Target, Transmembrane protein 214-like from Euteleostomi (possibly a single domain): MVTVKELTRNAFLSLSAGEPLHGYRVCIQAILQDKPRMATQNLPEYLELLRSVQNRPVKCLTIMWALGQAGYYDLSQGLRVWLGIMLPVLGVKSLSSYAIAYLERLLLLHANLTKGFGIMGPKEFFPLLDFAFMPKNALSSGLQDQLRRLYPRLKALAFGAKPESTLHTYLPSFLSRATPHCPDDMKRE

Starting binder, a 122-residue nanobody: QVQLQESGGGLVQAGGSLRLSCAVSGSVSKIILTGWYRQAPGKQREFVASITSDGDTEYRDSVKGRFTISRDNAKNTVYLQMNSLKPEDTAVYYCNALIILDDLPLADYFYWGQGTQVTVSS

This is the structural model for those sequences.
């Protein structure tokens, strides 16, 4: 059986030789339609790989692109990839534009956000708030604006249909992050 | 069909300057990232510079301060201004772009130009 790792490596080799990637995209999408967990079951291993080649933007973007195909058919799998792979490297300037573009289009492709409920917890949500609202961070103002526009949908994913019960789960994290110097935008929640 | 066309390469003496251009043509919805790579004989292709759709740039350390990447969104063209050229900058320079077509999200990815030769004599 051909794996997502093998297809990703071959796609990178073809890209480095200047060859089109259409066939690899179709193959990766077909595999992940049948076995979506092949992209998400080893996310820490893929993140370690991505960090080991962080000085090679095209290779990093190839990995992000290949794993991101998990979101073509399934919002929950795409969100798991984004939170596990792209969020941890969102502060890397060569990668941040693609990471935010991926999230925006993942949420557009899948109108029913309820399929993504229960995946995002405080560990993922608060770094997202920092990127969206903190005045000094690695994102350009344009990318921050894009991320802020996605905030209502991210809030829905984080809190689901019952914000008050979910808030009890989040409250210790909110209190630990609250300071006299916390930006007013973050305190609104 | 998307095409990337490089121009501006040539022979130059050490210390000189060249300006490379990369024009993107075809049915393009959005260009996320455009960059320059180079490949010297017998070596792997290496990153030189990139620029995002919102203007953020990144450079290989060995060219920082000497090379400047820029873009003209009206012409879908990316430029690499190369100053203070050294013999070790001799290579085929390739542009690439991460491009998104209008049809479906998560479709299509990177496109490459055919390359332009830069030769820096000592």

The site was mostly helical. It included the target's nonpolar L15, L21, V58 and L61, its aromatic W65, Y72 and Y98, and its basic R25 and R105, with R56 and K93 in loops. The starting nanobody met it mainly through CDR1 and CDR3. Residues are numbered sequentially along each chain, without an antibody numbering scheme. Nothing was measured in the lab: every structure was computed, and every effect was judged from the modelled interface.

The first mutant carried D56V in CDR2, and its predicted effect was positive. The aspartate had only grazed the target's K93, whereas valine rested against both K93 and S94, and the binder's E58 gained contact with target P57. Lysine has a long hydrocarbon stem beneath its charge, which may have suited a small nonpolar neighbor. This mutant became the working design.

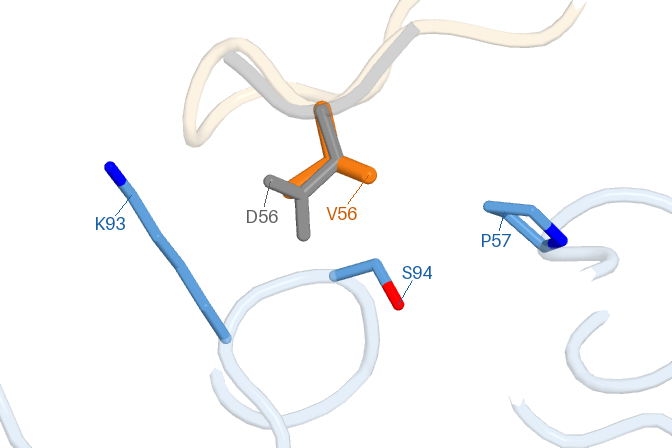
D56V near target P57, K93 and S94, with the old binder laid onto the new pose, the old side chain gray, the new one orange and target residues blue. Each close-up shows one of several predicted models, with close polar atoms joined by dashes; the text goes by what most predictions agree on, which may be fewer bonds.

With I32T in CDR1, the modelled interface deteriorated sharply. Isoleucine had lain against target L61 and Y98, but threonine kept only a faint touch on Y98, and the binder's F110 lost contact with target W65. The smaller, more polar side chain probably left a greasy patch underfilled.

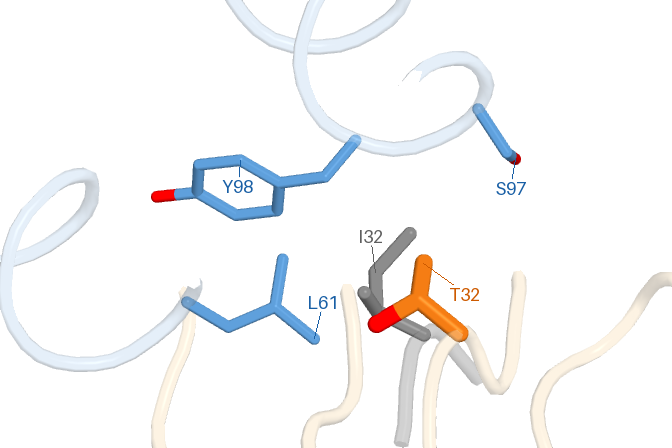
I32T beside target L61, S97 and Y98.

D108M, in CDR3, was strongly disfavored by the calculation. The aspartate had formed a salt bridge with target R105, a hydrogen bond to Y98 and a backbone hydrogen bond to W65. Methionine kept the backbone bond and lay against both aromatic rings, but that apparently could not make up for the polar links it gave up. The binder's R45 and D54 also lost contacts.

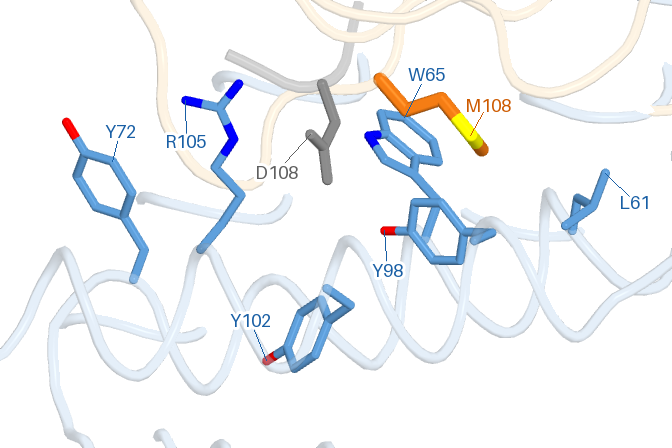
D108M among target W65, Y72, Y98 and R105.

Pairing D108Y with F110L in CDR3 had a large negative predicted effect. The complex could not be modelled with confidence, so only the old contacts offered clues. Tyrosine removed the charge facing target R105, while leucine replaced a ring that had reached target L15, L21 and W65. Either change, or both, could have been responsible.

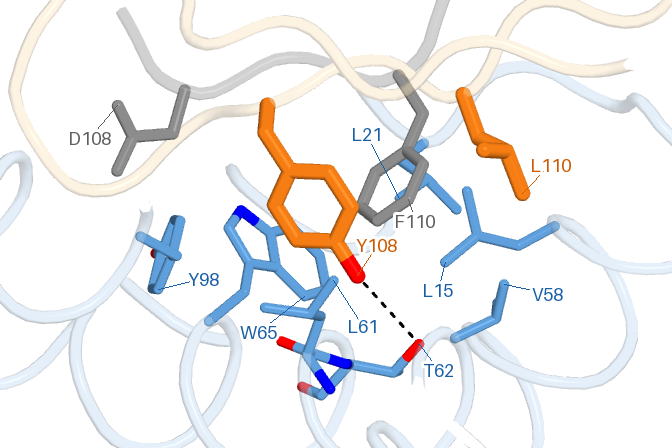
D108Y and F110L with target L15, L21, W65 and Y98.

The calculation also went heavily against E58L in CDR2. Glutamate had touched target R56 and P57 and formed a salt bridge with the arginine. Leucine could not supply that charge, a plausible cause, although the mutant gave no reliable pose in which to check.

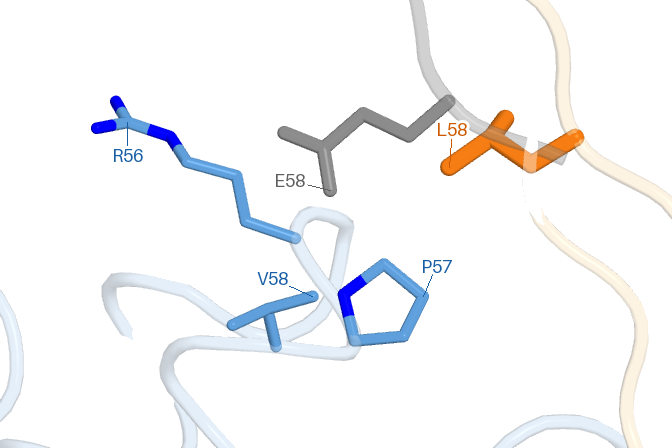
E58L next to target R56, P57 and V58.

When L33P in CDR1 was combined with Y109H in CDR3, the modelled interface deteriorated badly. The leucine had sat against target V58 and L61, and the tyrosine against R25. Proline restricts the backbone and histidine offers a smaller ring, but the mutant's placement was uncertain and the two effects could not be separated.

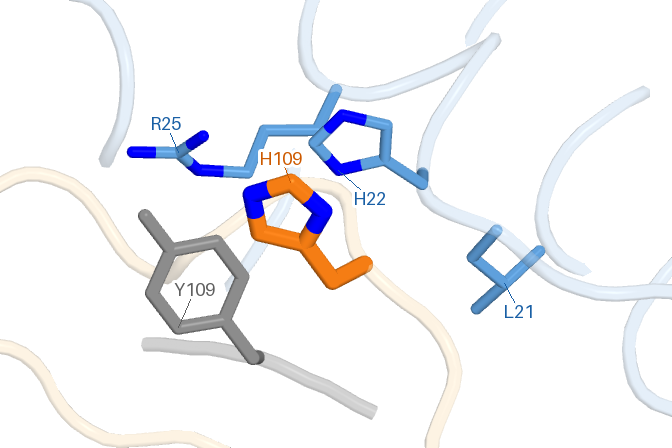
Y109H near target L21, H22 and R25, with the mutant laid onto the earlier design's pose.

L33W in CDR1, together with S53D in CDR2, was strongly favored. Each kept its predecessor's partners: tryptophan lay on target V58 and L61, and aspartate hydrogen-bonded to target S97. Elsewhere, the binder's Y37 gained a hydrogen bond to the backbone of target L15, and its L98 and Y109 reached target L61 and W65, respectively, while its R45 and T52 lost some contacts. A broader ring may have covered the nonpolar patch better, and a carboxylate may have accepted the hydrogen bond better, but neither was tested alone. Both entered the working design.

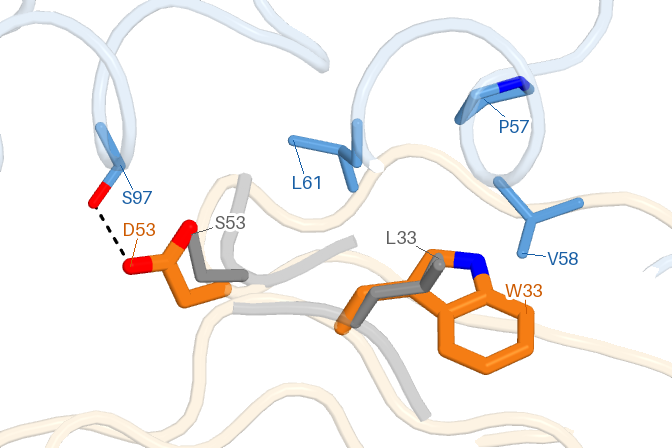
L33W and S53D against target V58, L61 and S97.

The predicted effect of Y109I was strongly negative. In the updated working design, this tyrosine spanned target L21, H22, R25 and W65 and hydrogen-bonded to the H22 backbone. Isoleucine touched only H22, and the binder's Y37 contacts and E58 salt bridge disappeared too. The position seemed to need the reach of the ring, and perhaps its hydroxyl.

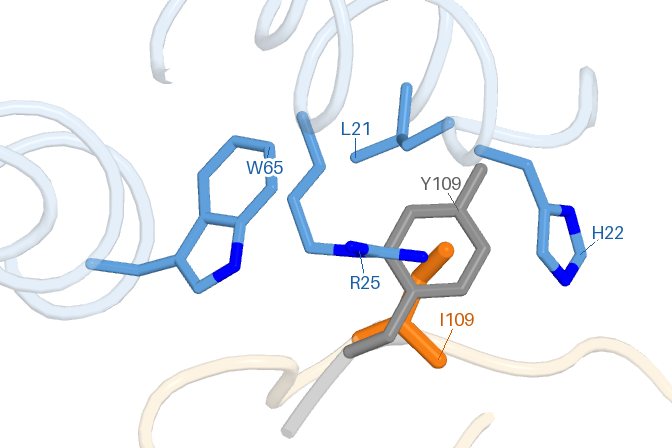
Y109I with target L21, H22, R25 and W65.

A mutant bearing I32L and D108G was heavily disfavored and had no dependable pose. The isoleucine had fitted against target L61, S97 and Y98, where leucine would present a different shape. Glycine removed the aspartate's salt bridge to target R105 and its hydrogen bonds to Y72 and Y98, which might have been enough alone.

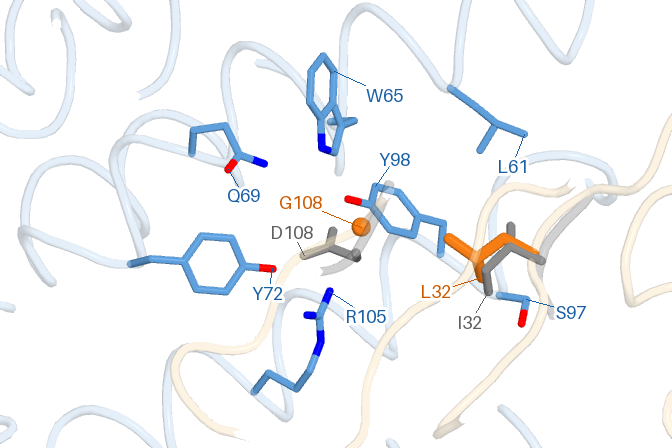
I32L and D108G near target L61, Y72, Y98 and R105, with the mutant laid onto the earlier design's pose.

I32S with D108N likewise had a large negative predicted effect, and the binder's position was again unresolved. Serine offered little surface to target L61 and Y98, while asparagine kept roughly the shape of aspartate without its charge. Since both changed together, this was not a clean test of the charge.

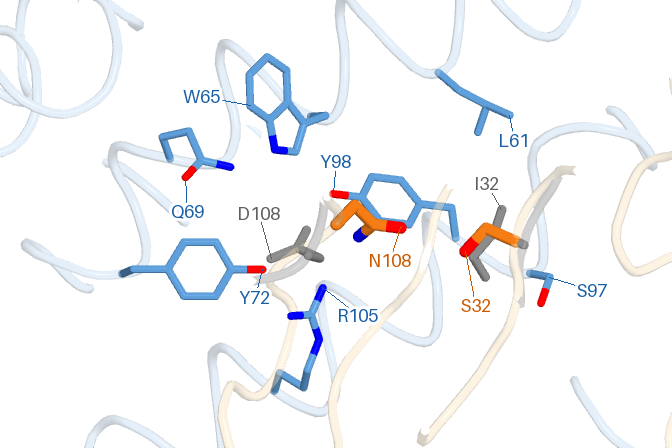
I32S and D108N near target L61, Y72, Y98 and R105, with the mutant laid onto the earlier design's pose.

On its own, D108K made the modelled interface deteriorate severely. No trustworthy pose emerged, but a positive side chain in place of the salt-bridge partner of target R105 would be expected to repel that arginine.

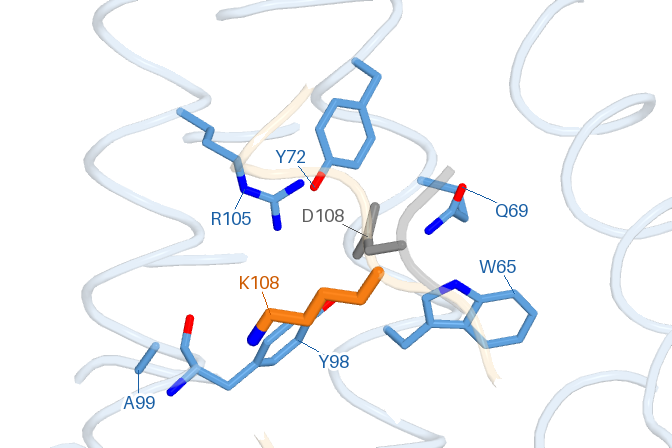
D108K near target W65, Y72, Y98 and R105, with the mutant laid onto the earlier design's pose.

The CDR3 replacements L106F and F110Y were together strongly disfavored. At binder position 106, phenylalanine kept contact with target Y72 and added G71, Y102, L106 and L109, but lost Y73 and a backbone hydrogen bond to R25. At position 110, tyrosine hydrogen-bonded to target T62 but no longer lay against L61 or W65. The new contacts may have been worth less than the lost ones, though the cost could not be assigned to either replacement.

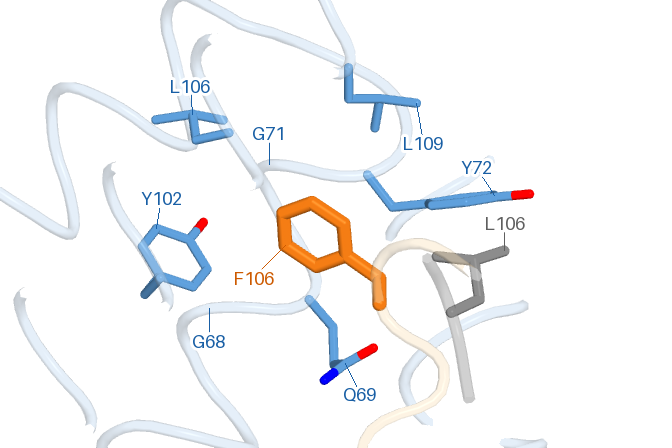
L106F among target G71, Y72, Y102, L106 and L109.

For P105L with F110S, both in CDR3, the predicted effect was very negative. Proline had touched target Y72 and L109, and phenylalanine had nestled among target L15, L21, L61, T62 and W65. Serine would leave much of that space empty, and losing proline could loosen the loop, but the model was too uncertain to distinguish these explanations.

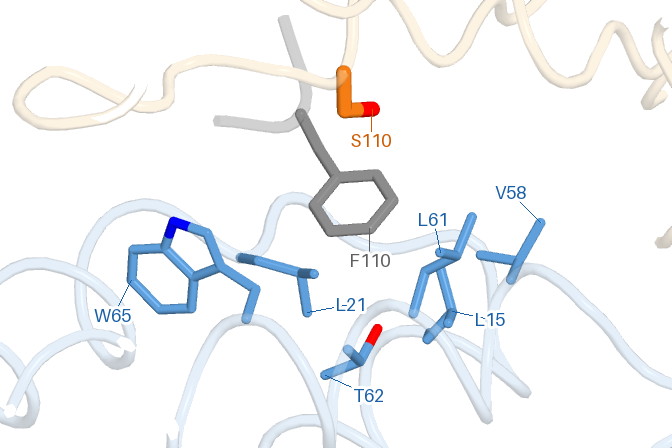
F110S with target L15, L21, L61, T62 and W65.

With D54E in CDR2, the modelled interface improved. Aspartate had touched target K93 and hydrogen-bonded to S96. Glutamate kept K93, exchanged S96 for a hydrogen bond to S140 and reached L143, while the binder's L104 gained a backbone hydrogen bond to target R105. The extra methylene probably brought new partners within reach without changing the charge. The replacement joined the working design.

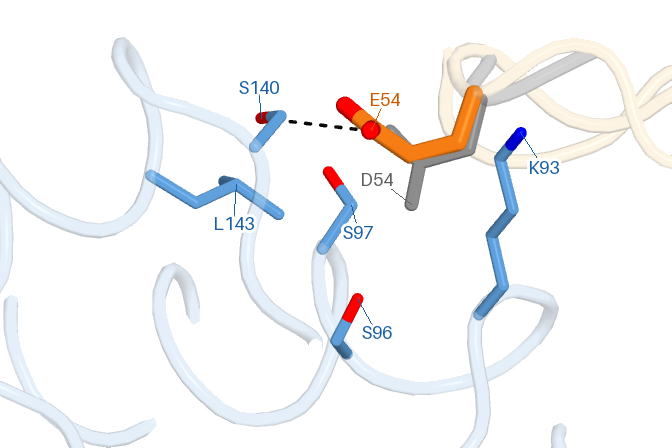
D54E near target K93, S96, S140 and L143.

D108Y, now tested alone, was strongly disfavored and yielded no convincing pose. The aspartate had still been paired with target R105, with its backbone bonded to W65. Every replacement tried here removed the negative charge, so loss of that salt bridge was the simplest shared explanation.

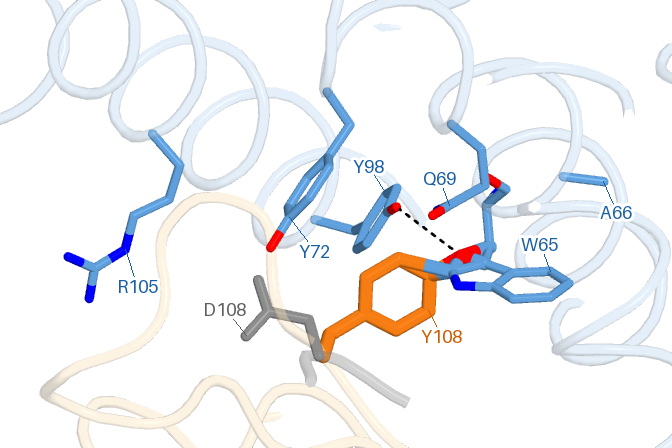
D108Y among target W65, Y72, Y98 and R105.

T52I, in CDR2, caused the modelled interface to deteriorate greatly. Both threonine and isoleucine touched target S94, so the local contacts did not explain the result. CDR3 gained some contacts, but the binder's I32, V56 and E58 lost packing against target L61, S94 and R56, respectively, suggesting that the larger side chain shifted the fit.

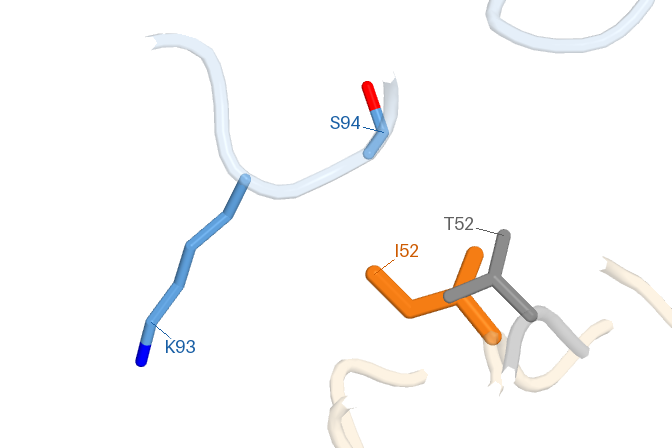
T52I beside target K93 and S94.

The best design overall carried L33W, S53D, D54E and V56 in place of D56. Its modelled interface was confident, and the calculation favored it greatly over the start.

Final design: QVQLQESGGGLVQAGGSLRLSCAVSGSVSKIIWTGWYRQAPGKQREFVASITDEGVTEYRDSVKGRFTISRDNAKNTVYLQMNSLKPEDTAVYYCNALIILDDLPLADYFYWGQGTQVTVSS

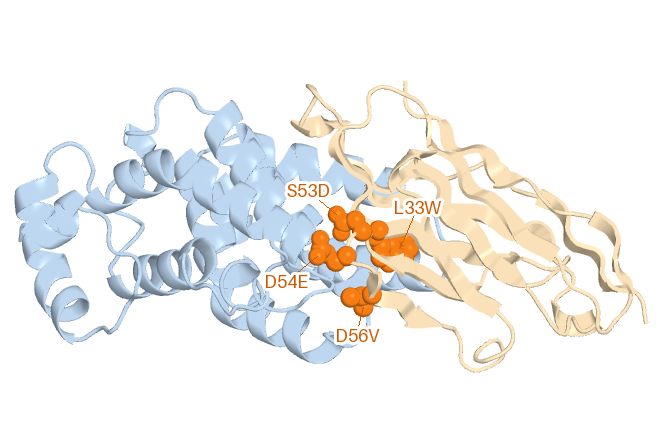
The whole final complex, with the target pale blue, the binder pale orange and side chains that differ from the start shown as orange spheres.

Taken together, the predictions favored nonpolar packing over target L61, W65 and Y98, supported by well-placed acids. The clearest preferences on the binder were aspartate at 108 facing target R105, glutamate at 58 facing target R56, isoleucine at 32 against target L61 and Y98, and tyrosine at 109 across target L21, R25 and W65. The binder's F110 also looked central, although it was never changed alone. Gains came from CDR1 and CDR2: a small nonpolar residue at 56, a longer acid at 54, and tryptophan at 33 together with aspartate at 53. The calculation argued against removing the acids at 58 and 108, shrinking the side chains at 32 and 109, or exchanging threonine for the bulkier isoleucine at 52.